Designing a minibinder against the RsbT antagonist protein RsbS

The target, RsbS from Eubacteriales, possibly one domain of it: MDKTSLLKIGKVLILSIEGEVNDFSVVSMQDMLLKEVRNTSTRGVILNIARLEIVDSYMARVLSDTARMIRLMGGITILVGVNPMIALTMVDMGLDIKEVKTALNLDAALELLTGLTTLGRYSEESL

The starting design, a 93-residue minibinder: MNDEATFNLFVVAYQAAKEEIYERDFPEFIATLREAARRFLKRLIDSPNPEAVRLLKDLLAFAENPDVTPEDFEEYEEELEERMARVQAQLAQ

This is the structural model for those sequences.
């Protein structure tokens, strides 16, 4: 993906989303990510939007749909890279990225994901 | 967005502002806190968690004071963050 990068560390996928996302690129991104989750023992997905300039209702819906599909496959999705201006826009406009937990950065997301998978291990696979 | 997710977004906004703005431009940092407190309070005003609402009201009052200094914030910071963590834990239950 020219506009995105996908990195895998153990059972965690990290998708960094950059620049503009159009209808073709967002569908391709979602399809690629869901195929990787399906084809591997992925338990956590980190969506990094630190390089996005704008989050609108279309992007929020796509990220929400993606996170919901990941949850249905047994994964956990964590959103990182929400800068102060994006956060203010999201709350003011009532934009919701559903089915995600939110963390400050990649390190915080990895800690959160470790805690969440530990708490859920009695009902889910170990990492 | 439910109350837990909304409050967690507020905490992330606060932490990001501290990391990105505080050292560079204190007036901009306080203005950001004021706007965050105002907008998140509007979203959470009817929350059944009274501590979340009280926290945001207190932060708004703090940030609306035109004479706030970095030293004033540093004195407030630890209490604010302890309250944030407590509210997050309450909402996660």

The site ran from target V82 to L104, comprising a largely nonpolar helical stretch (P84, A87, L88, M90, V91, D92) and the loops around it. The binder's first helix placed L9 against A87 and M90, V12 against T102, Q15 against L104 and A16 against P84. Its second helix met L88, V91 and D92 through E35, R39, F40 and R43. Below, residues numbered up to 43 are the binder's, and those from 79 upward are the target's. All structures and outcomes were computed at the binding interface rather than measured.

1. As far as binding the target goes, V12I+E20R+R39Y+R43F was predicted to be strongly detrimental compared with the start. Binder R39 and R43 had donated hydrogen bonds to the backbone of target L88 and V91, respectively. Rigid aromatic rings could hardly reproduce that reach, but the mutant could not be placed reliably on the target, and the changes at 12 and 20 may have contributed.

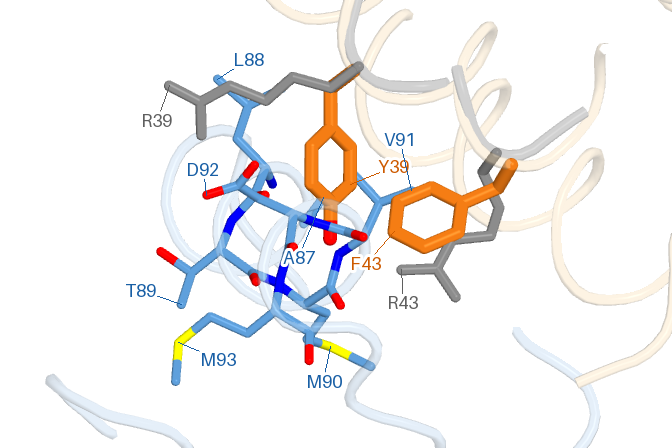
R39Y and R43F near target L88, V91 and D92, overlaid on the earlier pose, with old side chains gray, new ones orange and target residues blue. Here and below, any dashes link polar atoms that lie close in one sampled model; the description keeps to bonds found in a majority of the models.

2. E35F+A36W+R39M+R43H was expected to weaken the complex greatly. No dependable binding mode emerged. Binder E35 had rested on target L88 and A36 had grazed it, so two large rings may have crowded that leucine just as both hydrogen-bonding arginines were removed.

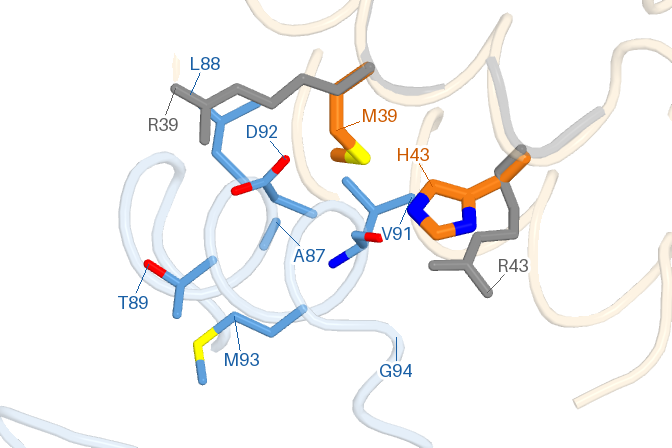
R39M and R43H near target L88, V91 and D92, overlaid on the earlier pose.

3. V12K+A16I was likely, relative to the running best, very detrimental to binding. Binder V12 had lain against target T102, and A16 against P84. The mutant's position was uncertain, but lysine may have put a charge into a sheltered contact, and branched isoleucine may have needed more room than alanine.

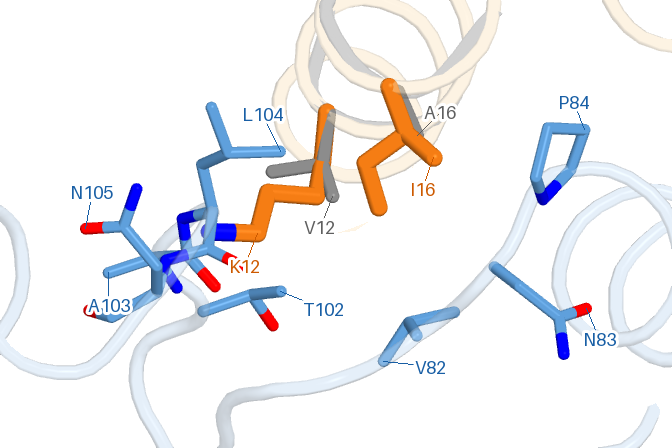
V12K and A16I near target P84, T102 and L104, overlaid on the earlier pose.

4. In this model, A16S+A36L appeared to leave the binder better at binding the target. Where A36 had only brushed target L88, leucine now packed against it, a pairing that can shield nonpolar surface from water. S16 lay more loosely near V82, N83, P84 and L104. Binder F40 gained contact with A87, while M1 stopped resting on D96. The leucine offered the more obvious explanation, although neither mutation was tested alone. Both were carried forward into the new running best.

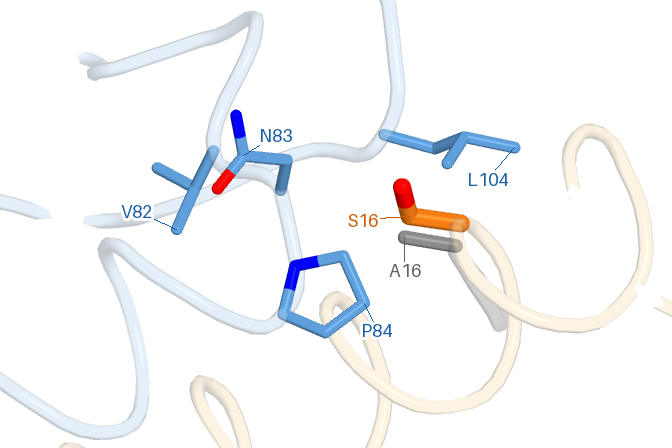
A16S beside target V82, N83, P84 and L104.

5. The N2L+N8D+L9D+L36F mutant was predicted to be a far worse binder than the running best. Its placement was unreliable. Binder L9 had covered target A87 and M90, and aspartate would be costly to bury there because its charge needs water or a polar partner. The ring replacing L36 at target L88 could also have mattered, whereas N2 and N8 had made little or no contact.

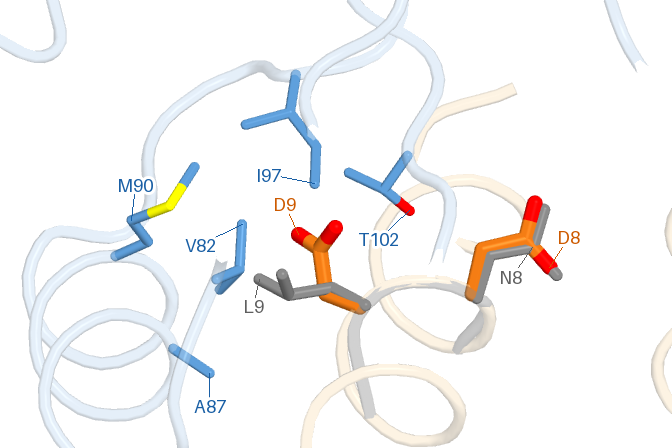
L9D and N8D near target A87, M90 and T102, overlaid on the earlier pose.

6. For binding the target, F29L+R39H was computed to be about neutral. Position 29 had no lasting target contact with either side chain. In the running best, R39 touched target L88 and formed a salt bridge with D92. Histidine touched both residues too and hydrogen-bonded to D92, suggesting that a polar partner could serve without a full positive charge. The pair was not kept.

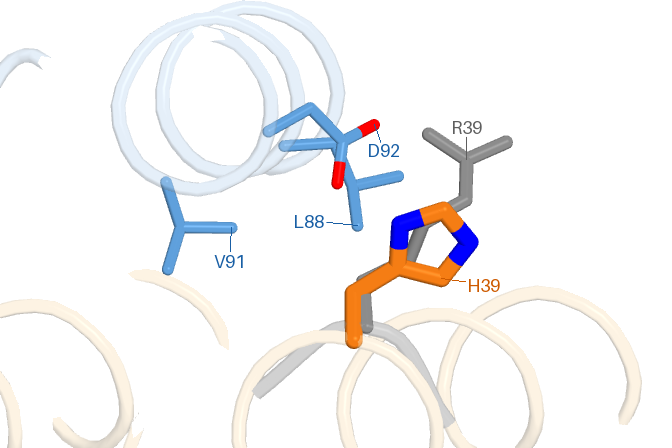
R39H beside target L88, V91 and D92.

7. A5R+F40R was expected to weaken the complex severely. Binder F40 had spread its ring over target A87 and V91, and A5 had just reached I97. All three partners were nonpolar, with little to offer a charged arginine tip. That mismatch plausibly explained why no convincing complex was modelled, though the two mutations could not be separated.

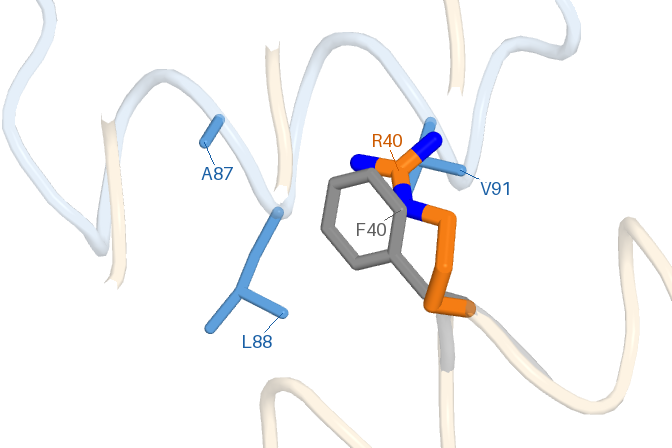
F40R near target A87, L88 and V91, overlaid on the earlier pose.

8. Relative to the running best, M1Q+E28K+R39H+R43Q was likely beneficial for binding. H39 again exchanged the salt bridge to target D92 for a hydrogen bond while staying on L88, and Q43 leaned on V91 as arginine had. Positions 1 and 28 made no consistent target contact before or after. These contacts did not explain the gain, and R39H had already appeared in a neutral mutant. All four mutations were carried forward into the new running best.

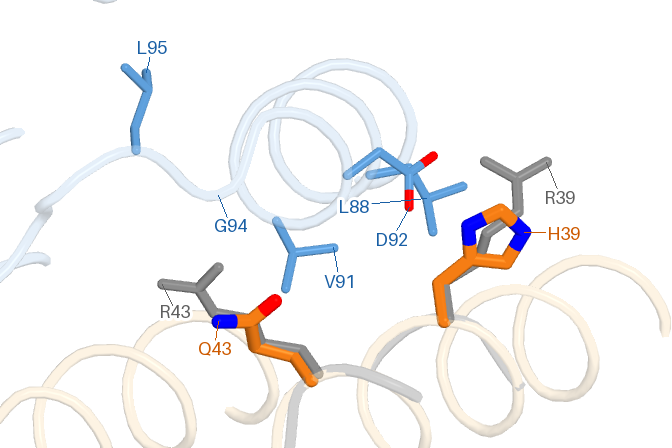
R39H and R43Q beside target L88, V91 and D92.

9. In the model, A5I+A13I left the binder much worse at binding the target. Binder A5 had sat against target I97, and A13 had skimmed P84 and A87. The mutant found no trustworthy placement. Isoleucine matched the nonpolar character of both spots, so size was the likelier problem: an alanine can mark where a helix passes too close for anything larger.

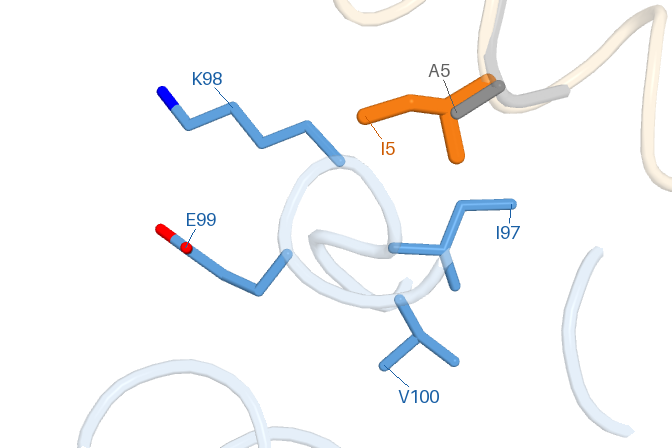
A5I near target I97, K98 and V100, overlaid on the earlier pose.

10. The A17I+L36S mutant was a far worse predicted binder than the running best. Serine removed most of the nonpolar side chain that had met target L88, while isoleucine added bulk where A17 had grazed P84. Either could have disturbed the fit, and the modelled complex was too uncertain to say which.

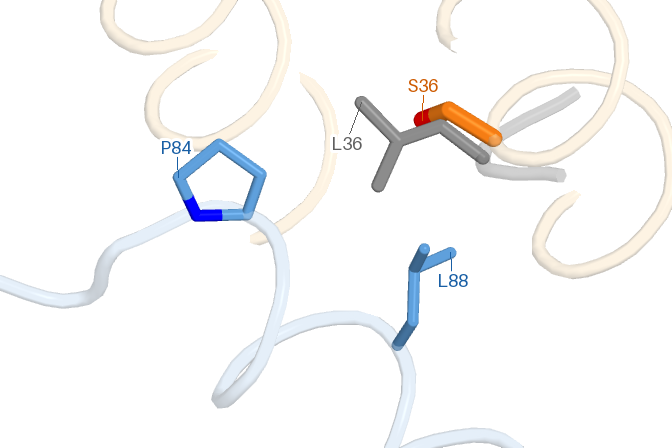
L36S beside target P84 and L88.

11. As far as predicted binding goes, Q15L+S16A was roughly neutral. Leucine rested on target L104 as glutamine had, and alanine kept serine's light contacts with V82, N83, P84 and L104. The serine hydroxyl therefore seemed dispensable, which pointed indirectly to L36 as the source of the gain in mutant 4. The running best stayed as it was.

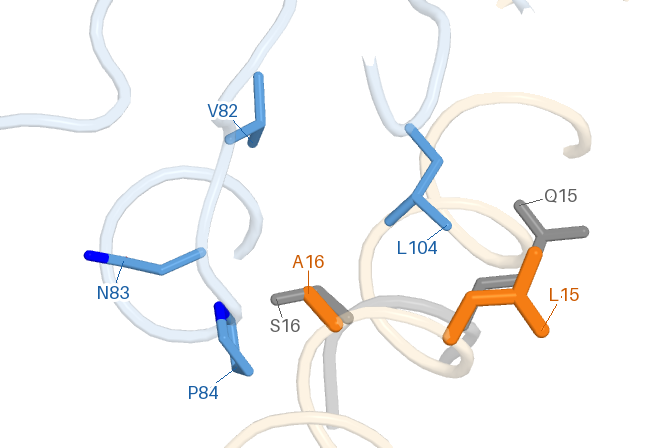
Q15L and S16A beside target V82, P84 and L104.

12. L9F+Q43R was expected to leave the complex about as strong as before. Binder L9 had touched target A87, M90 and I97. Phenylalanine gave up A87, kept the others, and reached L79, V82, V100 and T102. R43 stayed on V91, met G94 and hydrogen-bonded to the L95 backbone, while N2 bonded to the K98 backbone. Position 9 apparently had room for a ring, but more contacts brought no clear advantage, and neither mutation was kept.

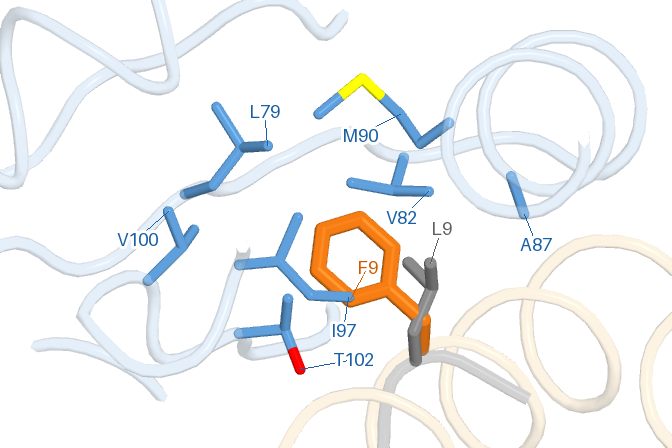
L9F among target L79, V82, A87, M90, I97, V100 and T102.

13. A5R+A13I was likely highly detrimental to binding, relative to the running best. It again enlarged the binder alanines facing target I97 and the P84/A87 patch, and again gave no reliable complex. Sharing A13I with mutant 9 and A5R with mutant 7, it reinforced the suspicion of crowding without showing which position was responsible.

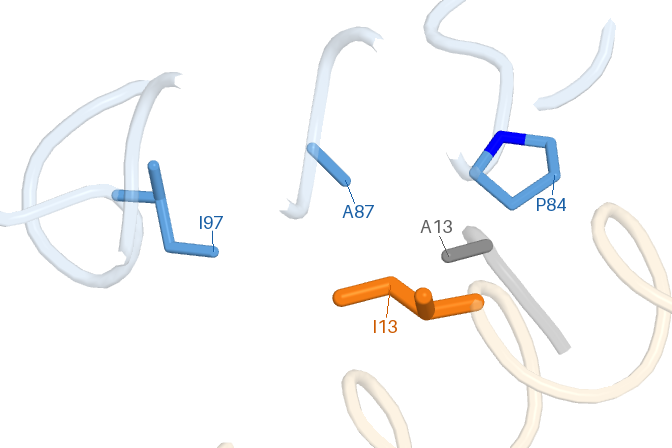
A13I beside target P84, A87 and I97.

14. In this model, N2R+V12G+A17I+Q43M appeared to make the binder far worse at binding the target. Glycine removed the side chain that had lain on target T102 and A103, and it also tends to destabilize helices. A17I repeated the added bulk near P84. With N2 near D96–K98 and Q43 on V91 also replaced, and no dependable structure, the cause remained open.

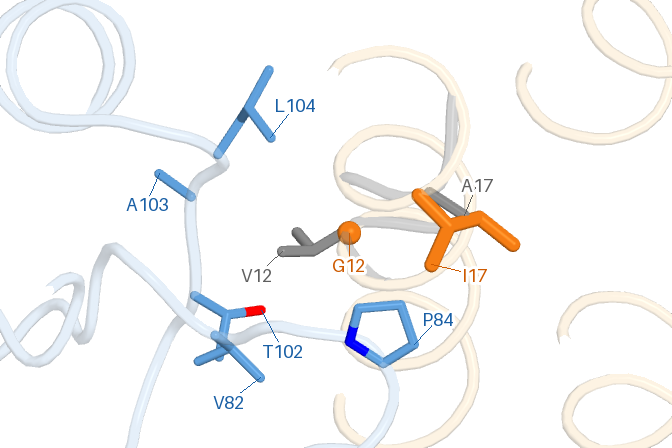
V12G and A17I near target P84, T102 and A103, overlaid on the earlier pose.

15. N2E+L9P+A13L+H39L gave a much worse predicted binder than the running best. The mutant could not be positioned with confidence. Proline at 9 probably disrupted the first helix where it met target A87, M90 and I97. In addition, L39 could not hydrogen-bond to D92, L13 enlarged a close-lying alanine, and E2 brought negative charge toward D96.

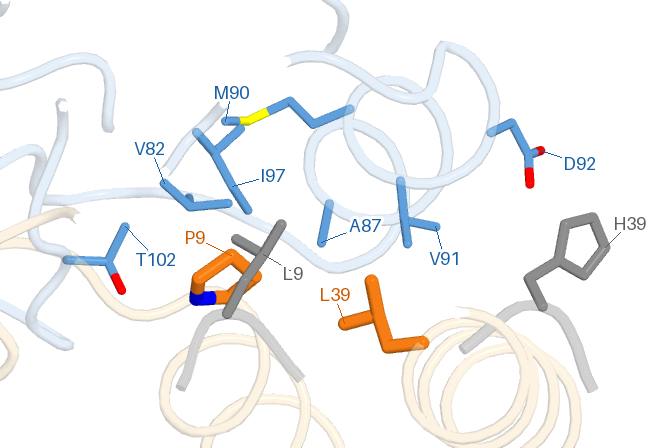
L9P and H39L near target M90, D92 and I97, overlaid on the earlier pose.

16. For binding the target, V12A+F40L was computed to be strongly detrimental. A12 touched target V82 instead of T102 and A103, and L40 kept V91 but no longer reached A87. Binder L9 also left A87, and Q15 left L104. New hydrogen bonds from N2 to the backbone of L95 and I97 did not compensate. Both side chains remained nonpolar, so the loss suggested that filling the space mattered as well.

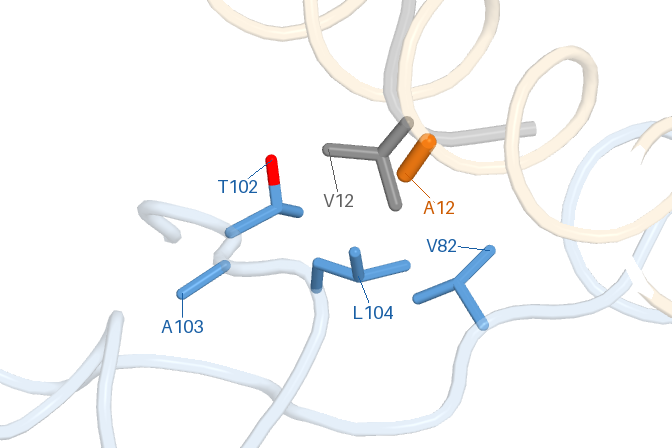
V12A beside target V82, T102, A103 and L104.

17. Q15S+L36Y was expected to weaken the complex greatly. S15 still touched target L104, while Y36 kept L88, reached P84 and hydrogen-bonded to its backbone. Binder S16 also bonded to the V82 backbone, and I21 and E35 gained contacts, but L9 lost A87 and T32 lost P84. The larger ring may have shifted the helices out of their preferred fit, although the contacts alone did not account for so large a drop.

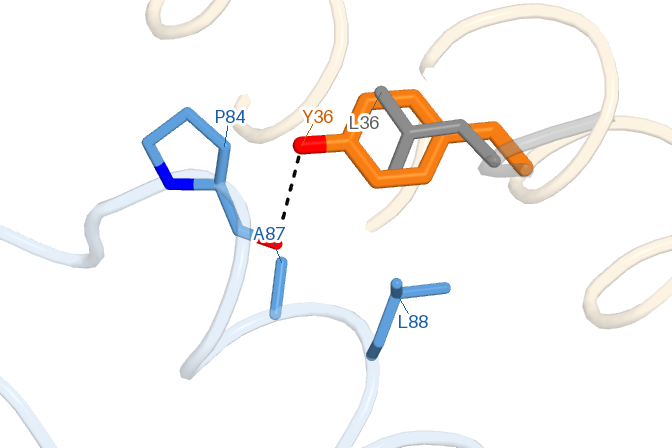
L36Y beside target P84, A87 and L88.

18. N2D+A13G+H39R+Q43R was likely about neutral for binding, relative to the running best. R39 restored the salt bridge to target D92, and R43 touched G94 as well as V91. D2 sat near the like charge of D96, possibly offsetting some benefit. G13 remained in light contact with P84 and A87, so shrinking this position seemed tolerable. None of these mutations was carried forward.

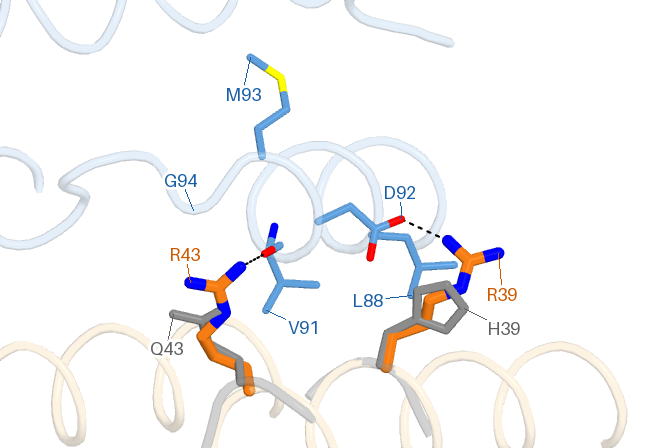
H39R and Q43R beside target L88, V91, D92 and G94.

19. In this model, N2S+L36Q appeared to leave the binder worse at binding the target. Glutamine only brushed target P84 and L88, giving up leucine's firmer contact, and binder T32 lost P84. S2 settled against K98, L9 reached V91, and S16 hydrogen-bonded to the V82 backbone, yet these gains fell short. A polar amide was probably a poorer partner for L88, though N2S could have contributed. The running best was unchanged.

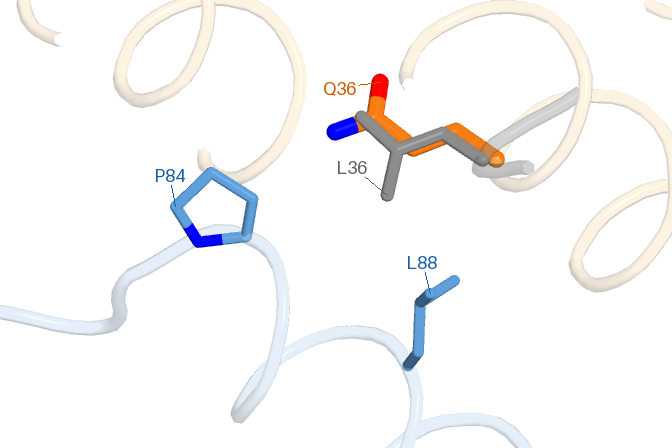
L36Q beside target P84 and L88.

The best design overall was mutant 8, which carried M1Q+A16S+E28K+A36L+R39H+R43Q and was predicted to bind far better than the start, with a confidently modelled interface.

Its sequence: QNDEATFNLFVVAYQSAKEEIYERDFPKFIATLRELARHFLKQLIDSPNPEAVRLLKDLLAFAENPDVTPEDFEEYEEELEERMARVQAQLAQ

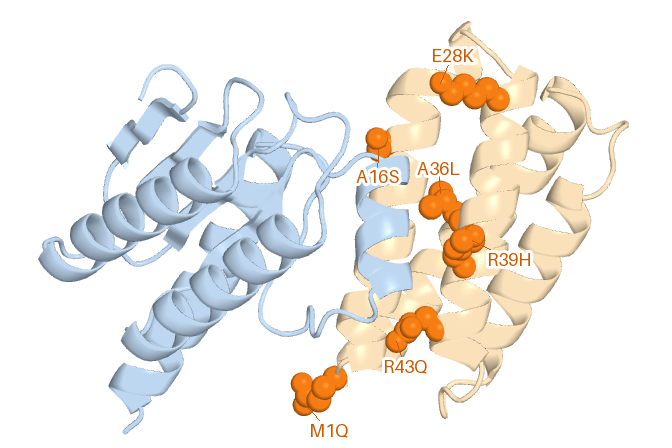
The final complex, with the target pale blue, the binder pale orange and side chains that differ from the start as orange spheres.

Because mutations always came in groups, what this target wants from a binder had to be inferred from recurring patterns. The predictions favored a well-fitted nonpolar core: leucine at binder 36 against target L88, phenylalanine at 40 over A87 and V91, valine at 12 on T102 and A103, and leucine or phenylalanine at 9 against M90 and I97. Binder T32 added contact with P84. Around that core, they favored small residues at 5, 13, 16 and 17, and histidine or arginine at 39 as a polar partner for D92. Glutamine or arginine served at 43 against V91, and glutamine or leucine at 15 against L104.

The predictions argued against charges at 9, 12 or 40, proline within the first helix, bulk in place of the small residues, shrinking 12 and 40 together, and aromatic or polar replacements for L36. Extra contacts and hydrogen bonds were no sure guide, since several mutants gained them without any predicted improvement in binding.